# Side-chain replacements in a minibinder against a glutathione transferase

The starting design was a 90-residue minibinder that lay against a glutathione transferase from Dikarya, mainly through its third helix and the loop that followed.

Target sequence: MSHGKQFTIYMHYMAPNSWKVIFALNILGLTYEPSFLAFDDVKNPEHVRLNPNGRVPTLIDHKNGDFVVWESDAILLYLIDTYDPGHRLSVVDPKEKANLNQWLMFQASGQGPYFGQSTWFSHFHPEKLPSAIVRYQVEARRILGVLESVLSKQDYLVGGKLTVADIAFVPWNNIIRRVIGDEFDFQKEFPSTFAWHVKVADVDGVKKGLEERLKLIAEEEKKVQA

Starting binder sequence: MSDREEARKALKKAFKKLIKAFAPENPDDKDVVAKFLKKLDSDDSSDSDDFNPDDADDDYYLFQLMQDFLFFILRRRRKKNGNFDFDALF

Predicted complex (target, then binder):
Amino acid sequence: MSHGKQFTIYMHYMAPNSWKVIFALNILGLTYEPSFLAFDDVKNPEHVRLNPNGRVPTLIDHKNGDFVVWESDAILLYLIDTYDPGHRLSVVDPKEKANLNQWLMFQASGQGPYFGQSTWFSHFHPEKLPSAIVRYQVEARRILGVLESVLSKQDYLVGGKLTVADIAFVPWNNIIRRVIGDEFDFQKEFPSTFAWHVKVADVDGVKKGLEERLKLIAEEEKKVQA
Amino acid sequence: MSDREEARKALKKAFKKLIKAFAPENPDDKDVVAKFLKKLDSDDSSDSDDFNPDDADDDYYLFQLMQDFLFFILRRRRKKNGNFDFDALF
Repeated sequence: MSHGKQFTIYMHYMAPNSWKVIFALNILGLTYEPSFLAFDDVKNPEHVRLNPNGRVPTLIDHKNGDFVVWESDAILLYLIDTYDPGHRLSVVDPKEKANLNQWLMFQASGQGPYFGQSTWFSHFHPEKLPSAIVRYQVEARRILGVLESVLSKQDYLVGGKLTVADIAFVPWNNIIRRVIGDEFDFQKEFPSTFAWHVKVADVDGVKKGLEERLKLIAEEEKKVQA
Repeated sequence: MSDREEARKALKKAFKKLIKAFAPENPDDKDVVAKFLKKLDSDDSSDSDDFNPDDADDDYYLFQLMQDFLFFILRRRRKKNGNFDFDALF
């Protein structure tokens, strides 16, 4: 690599999982170069050779022998295990580490896939399948309900402080109207979860990432529209 | 005005520029573009005497409007370019 940054991240501006990694890099003060993959390029041979699952994000750590890791929550775990000695985004106690992993697995197996399928059937599937849309929207609400039951009693998911468990949910909750529908009132239906989401999104490294997303969108949209 | 309100106004301005750059290249969508621009200009957080320049809730709603527009663009491109690999991104 020739860009001089510690990391390369293969990503797309619409890919929610890519942004949780950028939030963590920003909070930990780690430098990176985005390698933007257009829709047609995500499964190109160069990327698939690094990531056989053919999805984004994929991270290369140039300061650790060009080590490659994929799965966004595995990347988060790699970053806190390797580059978070001050525990800015992690916990020390073994029980809290188990609960952190629990929340990341819930995000990776529940929130992401079910929010994604709801988005697909609502907005992109060429056929309208109301029963599929309802199924995934019901599950999306159940997932928010799990978060609400915990966040009504505590400020953060684990350890009484910000961790990667909290930031992993942000990009997916940011598309919640696409997931559940325009009439969904996040704040009214899930007030503790909403307050938590707004608070986590306002953390400096997360807020910076959301602003960087807008810049990337503007740059990439100019290229596509030209 | 507060730091948050200044950042929000700058974000709205950048987003308006994006929408306006889309409009000349997509004249068939002028009514939809006009609706998004109108929603950006509405006084949703300043409709009363109770001004709150540090209301992070308003940032959330601005992000939601921006997401709505980005999904509109993405759906337009799918129709023009055929299917895209949704699962590769989501």

Helix 3 ran from target Phe194, past Arg177 and Arg178, to Met14 and Phe124. The terminal loop reached target Phe39 and Trp120, while helix 1 leaned on the target helix bearing Leu214. Nothing was measured in a laboratory: structures and outcomes alike were computed predictions. Each round modified the best design so far, called the template.

## Round 1: R75A

Binder Arg75, in helix 3, rested on target His123 and Phe124 and hydrogen-bonded to the His123 backbone. Adding R75A was predicted to make little difference to binding, and the template was kept. Alanine only grazed both residues, suggesting that the hydrogen bond was dispensable.

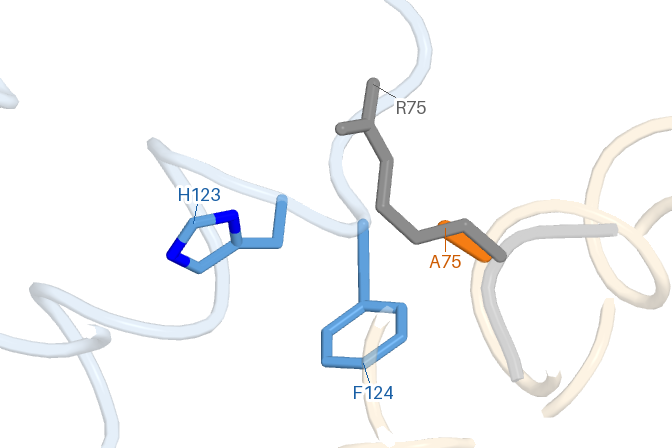
R75A is shown with the old side chain in gray, the new one in orange, and target His123 and Phe124 in blue. Throughout, dashed lines are the polar contacts of just the one model drawn; the text goes by what most predictions agree on, which may be fewer bonds.

## Round 2: Y60V and L89Q

Binder Tyr60, in helix 3, lay against target Phe186, Phe194 and His197, while loop residue Leu89 met target His12, Ala15 and Phe39. Predicted binding with Y60V and L89Q worsened greatly, and the pair was dropped. The variant could not be placed reliably. Lost hydrophobic contact at either site could have been responsible.

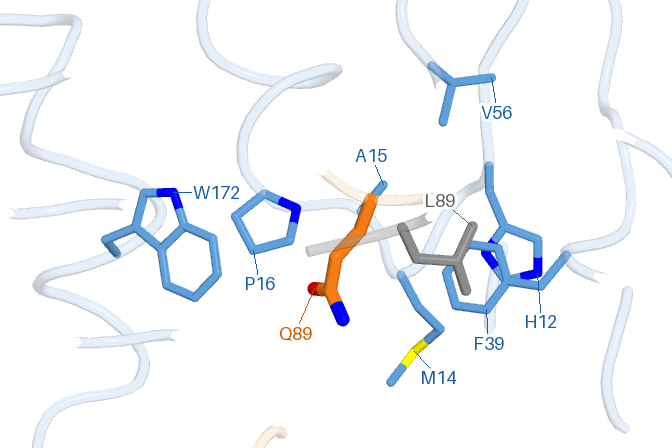
L89Q is shown near target His12, Ala15 and Phe39.

## Round 3: F71Q

Binder Phe71, in helix 3, sat among target Met14, Thr119, Phe124, Ile175 and Arg178. F71Q gave a far worse predicted binder and was discarded. No dependable bound arrangement emerged, probably because a flexible, polar amide could not substitute for a ring in this largely nonpolar pocket.

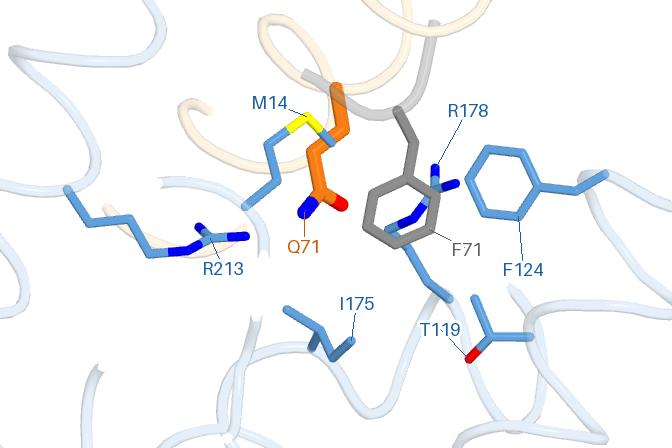
F71Q is shown among target Met14, Thr119, Phe124, Ile175 and Arg178.

## Round 4: Y60N and F86V

Binder Tyr60 occupied the aromatic patch around target Phe194, and loop residue Phe86 touched target Thr119, Trp120 and Phe124. When evaluated together, Y60N and F86V hurt predicted binding and were not retained. Asn60 scarcely reached target Phe194 and His197, Val86 met target Phe39, Trp120 and Phe124, and the binder's hydrogen bonds to target Gln187 disappeared. Vacating the aromatic patch was a plausible cause, although neither replacement was isolated.

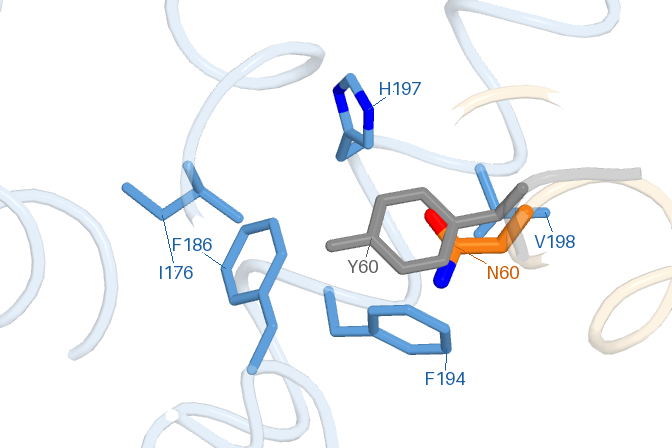
Y60N is shown facing target Phe186, Phe194 and His197.

## Round 5: Q64E

Binder Gln64, in helix 3, hydrogen-bonded to the backbone of target Asn174 and leaned on Arg177. The Q64E variant was predicted to bind about as tightly as the template, which stayed. Glutamate formed a salt bridge with target Arg177 but lost the backbone bond, perhaps an even exchange.

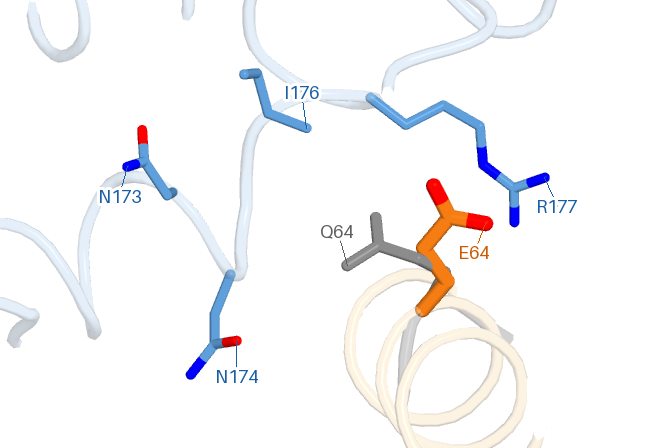
Q64E is shown beside target Asn174 and Arg177.

## Round 6: A56V and D87E

Binder Ala56, in helix 3, brushed target Val198, and the backbone of loop residue Asp87 hydrogen-bonded to target Arg55. A56V with D87E seemed not to matter for predicted binding, and neither was kept. Val56 found no lasting partner, while Glu87 lay against target Trp120. That contact may have offset the hydrogen bonds lost here and between binder Asp57 and target Gln187.

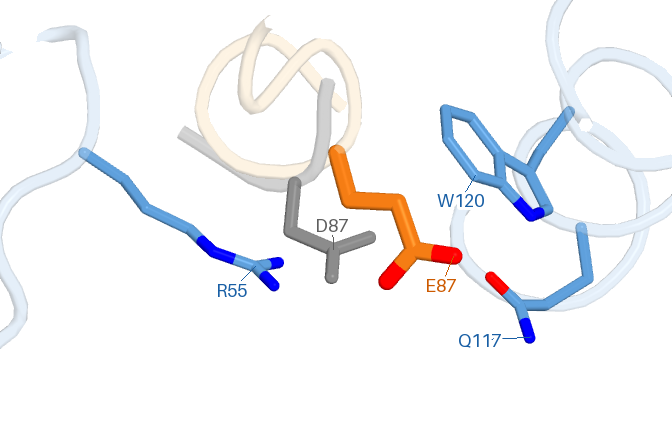
D87E is shown with target Arg55, Gln117 and Trp120.

## Round 7: F84L

Binder Phe84, in the loop, touched target Phe39 and Phe124. Adding F84L was expected to leave binding much the same, so the template stood. Leucine retained only the Phe39 contact, suggesting that a smaller hydrophobic group sufficed.

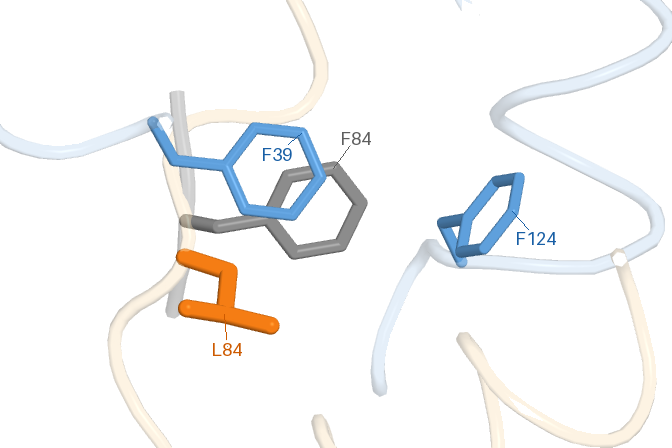
F84L is shown near target Phe39 and Phe124.

## Round 8: Q67N

Binder Gln67, in helix 3, rested on target Ile175 and hydrogen-bonded to Arg213. Predicted binding with Q67N improved, and this variant became the template. Asparagine preserved both contacts and added a hydrogen bond to the target Asn174 backbone, although binder Phe71 lost touch with target Met14. Being one methylene shorter probably positioned the amide to serve both polar partners.

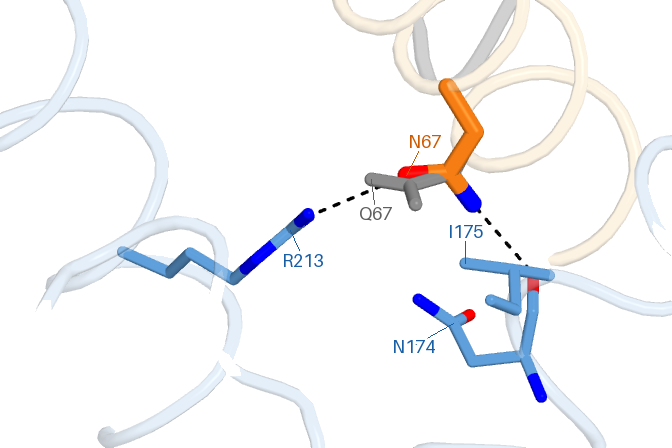
Q67N is shown with target Asn174, Ile175 and Arg213.

## Round 9: L70A

Binder Leu70, in helix 3, lay against target Ile217. L70A gave no appreciable change in predicted binding and was not adopted. Ala70 and binder Phe71 both met target Met14, possibly compensating for the contacts lost with Ile217 and elsewhere.

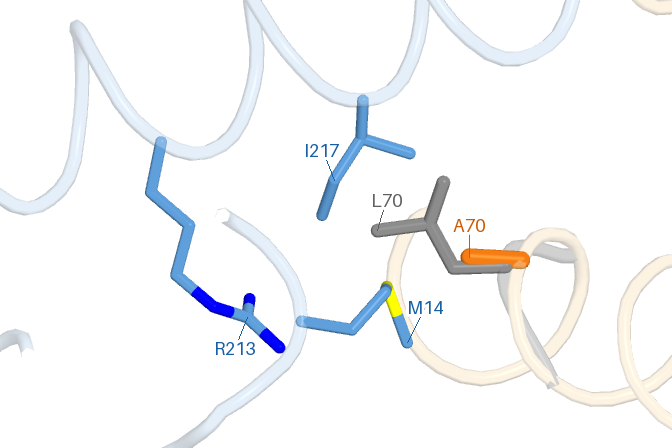
L70A is shown near target Met14, Arg213 and Ile217.

## Round 10: P53F and Y60L

Binder Pro53, early in helix 3, had no consistent target contact, whereas Tyr60 met target Phe186, Phe194 and His197. On evaluation, P53F with Y60L hurt modelled binding, and both were dropped. Phe53 also found no partner. Leu60 reached target Val198 but lost Phe186, and binder Tyr61 lost its hydrogen bond to target Gln187. Leucine may have filled the patch less well than a ring, though removing proline could also have altered the helix.

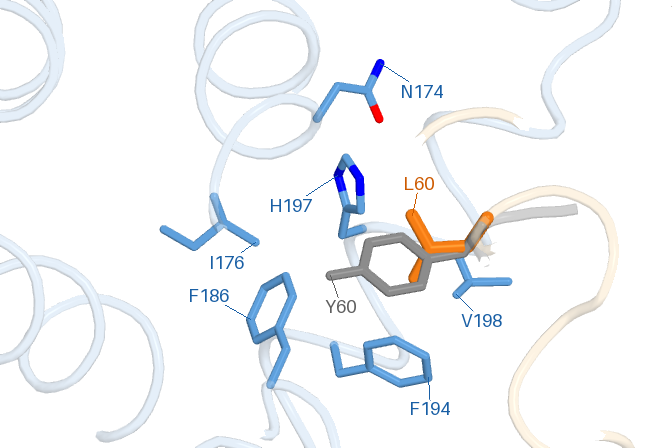
Y60L is shown facing target Phe186, Phe194, His197 and Val198.

## Round 11: L70Y and L89F

Binder Leu70 touched target Ile217, and binder Leu89 touched target His12, Ala15 and Phe39. The variant carrying L70Y and L89F was computed to bind about as tightly as the template and did not replace it. Tyr70 additionally reached target Met14, Arg213 and Leu214, while Phe89 added target Val42 and Val56. Both sites apparently had room for rings, but the contacts did not explain the lack of benefit.

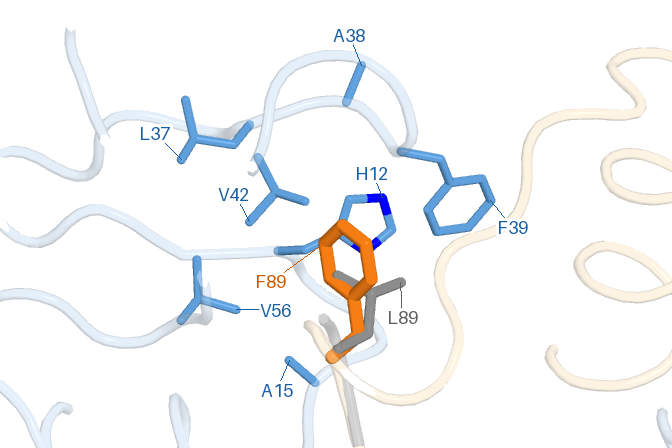
L89F is shown among target His12, Ala15, Phe39, Val42 and Val56.

## Round 12: L74N and R75E

In helix 3, binder Leu74 contacted target Met14, Phe39 and Phe124, and binder Arg75 contacted target His123 and Phe124. L74N with R75E appeared to matter little for predicted binding, leaving the template unchanged. Asn74 lost target Phe39, while Glu75 hydrogen-bonded to target His123. Tolerance of both a polar replacement and a charge reversal suggested a permissive stretch of helix.

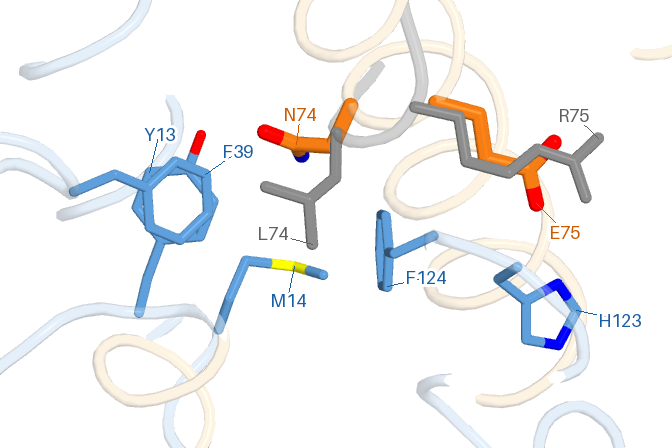
L74N and R75E are shown with target Met14, Phe39, His123 and Phe124.

## Round 13: K39R and Q64E

Binder Lys39, in helix 2, made no lasting target contact, while Gln64 still engaged target Asn174 and Arg177. Adding K39R and Q64E was predicted to tighten binding, and both entered the template. Glu64 rested on target Arg177, and Arg39 approached that same positive residue. Binder Ala56 gained contact with target Asp202 and binder Arg78 bonded to the target His123 backbone, but binder Asn67 lost its bond to target Asn174. These mixed changes offered no clear explanation. Q64E alone had been neutral on an earlier template, so neither replacement could be credited separately.

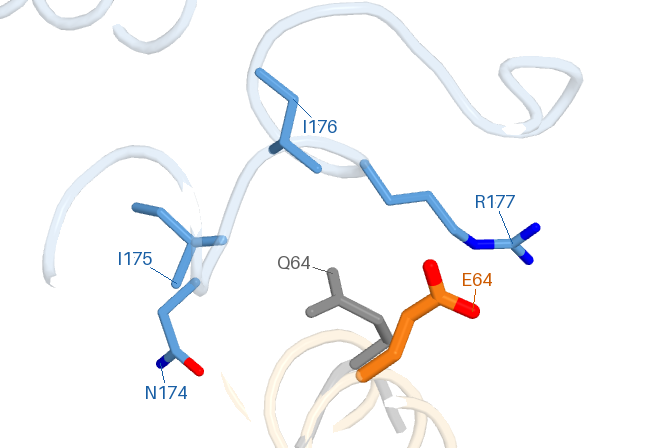
Q64E is shown near target Asn174, Ile175, Ile176 and Arg177.

## Round 14: F63Y and F86V

Binder Phe63, in helix 3, lay on target Leu210 and Leu214, and binder Phe86 by then touched only target Phe124. Modelled binding with F63Y and F86V improved, and both were carried forward. Each new side chain kept the same partners. Elsewhere, binder Asn83 met target Pro126, binder Ala88 met target His12, and binder Asp85 formed a salt bridge with target Lys43. The loop may have settled more closely, but the contributions of the two replacements were not separated.

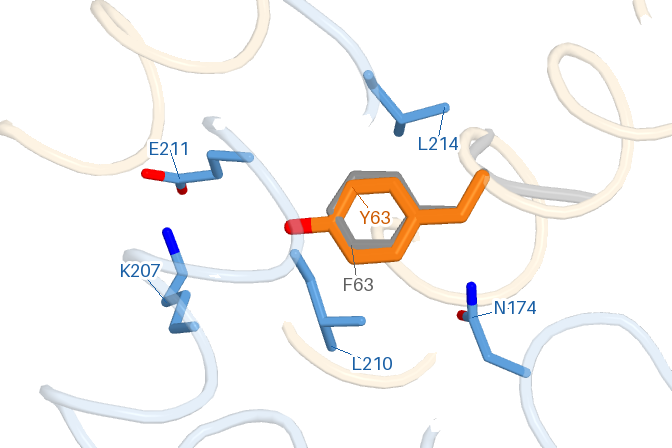
F63Y is shown beside target Leu210 and Leu214.

## Round 15: D3E and D87E

Binder Asp3, in helix 1, had no regular target partner, whereas Asp87 now formed salt bridges with target Lys43 and Arg55. D3E with D87E gave essentially no change in predicted binding, and the template was retained. Glu3 remained unengaged, Glu87 kept only the Arg55 bridge, and binder Asp85 also parted from target Lys43. The Lys43 bridges therefore probably contributed little.

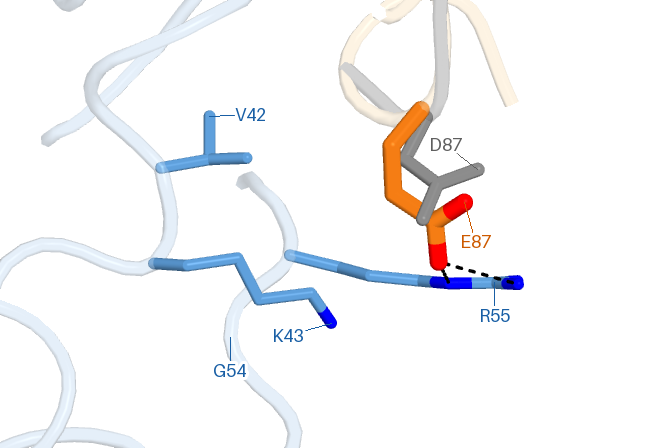
D87E is shown near target Lys43 and Arg55.

## Round 16: D57T

Binder Asp57, in helix 3, leaned on target Phe194. Binding was computed for D57T, which neither helped nor hurt and was not kept. Threonine made the same contact, which apparently did not require a charge.

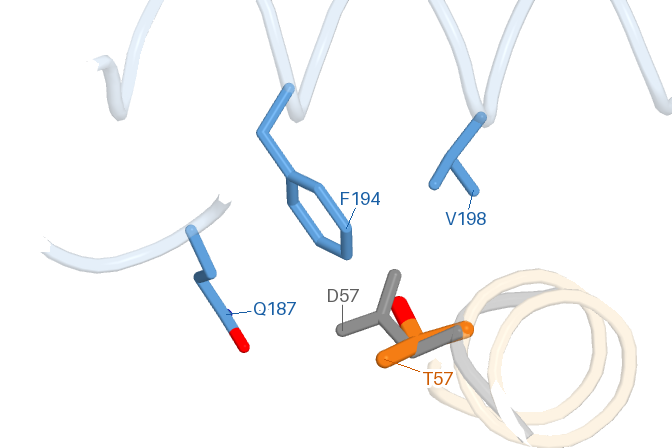
D57T is shown with target Gln187, Phe194 and Val198.

## The design carrying K39R, F63Y, Q64E, Q67N and F86V

The best design was the template established in round 14. It was predicted to bind far better than the starting design, and its interface was modelled with confidence.

Final binder sequence: MSDREEARKALKKAFKKLIKAFAPENPDDKDVVAKFLKRLDSDDSSDSDDFNPDDADDDYYLYELMNDFLFFILRRRRKKNGNFDVDALF

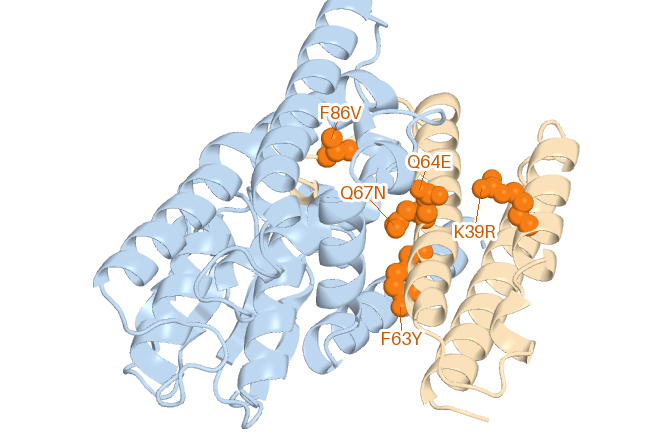
The final complex is shown with the target in pale blue, the binder in pale orange, and side chains differing from the start as orange spheres.

## What the predictions favored

The predictions favored aromatic side chains at two sites on binder helix 3: Phe71 in the pocket lined by target Phe124 and Ile175, and Tyr60 against target Phe186, Phe194 and His197. The evidence for Phe71 came from a single replacement made alone, whereas Tyr60 was only changed in pairs, all of which fared worse. Between them, binder position 67 preferred the shorter amide of asparagine beside target Ile175 and Arg213.

The favored design also set Glu64 and the untested Asp68 against the positive patch at target Arg177 and Arg178, and Tyr63 on target Leu210 and Leu214. In the binder, Glu64 was favored together with Arg39, and Tyr63 together with Val86. Binder positions 57, 70, 74, 75, 84 and 87 tolerated the changes tried, and extra contacts alone did not ensure tighter predicted binding. The predictions argued against a polar residue at binder position 71, smaller nonaromatic residues at 60 and, less certainly, a polar residue at 89, where both leucine and phenylalanine were accommodated.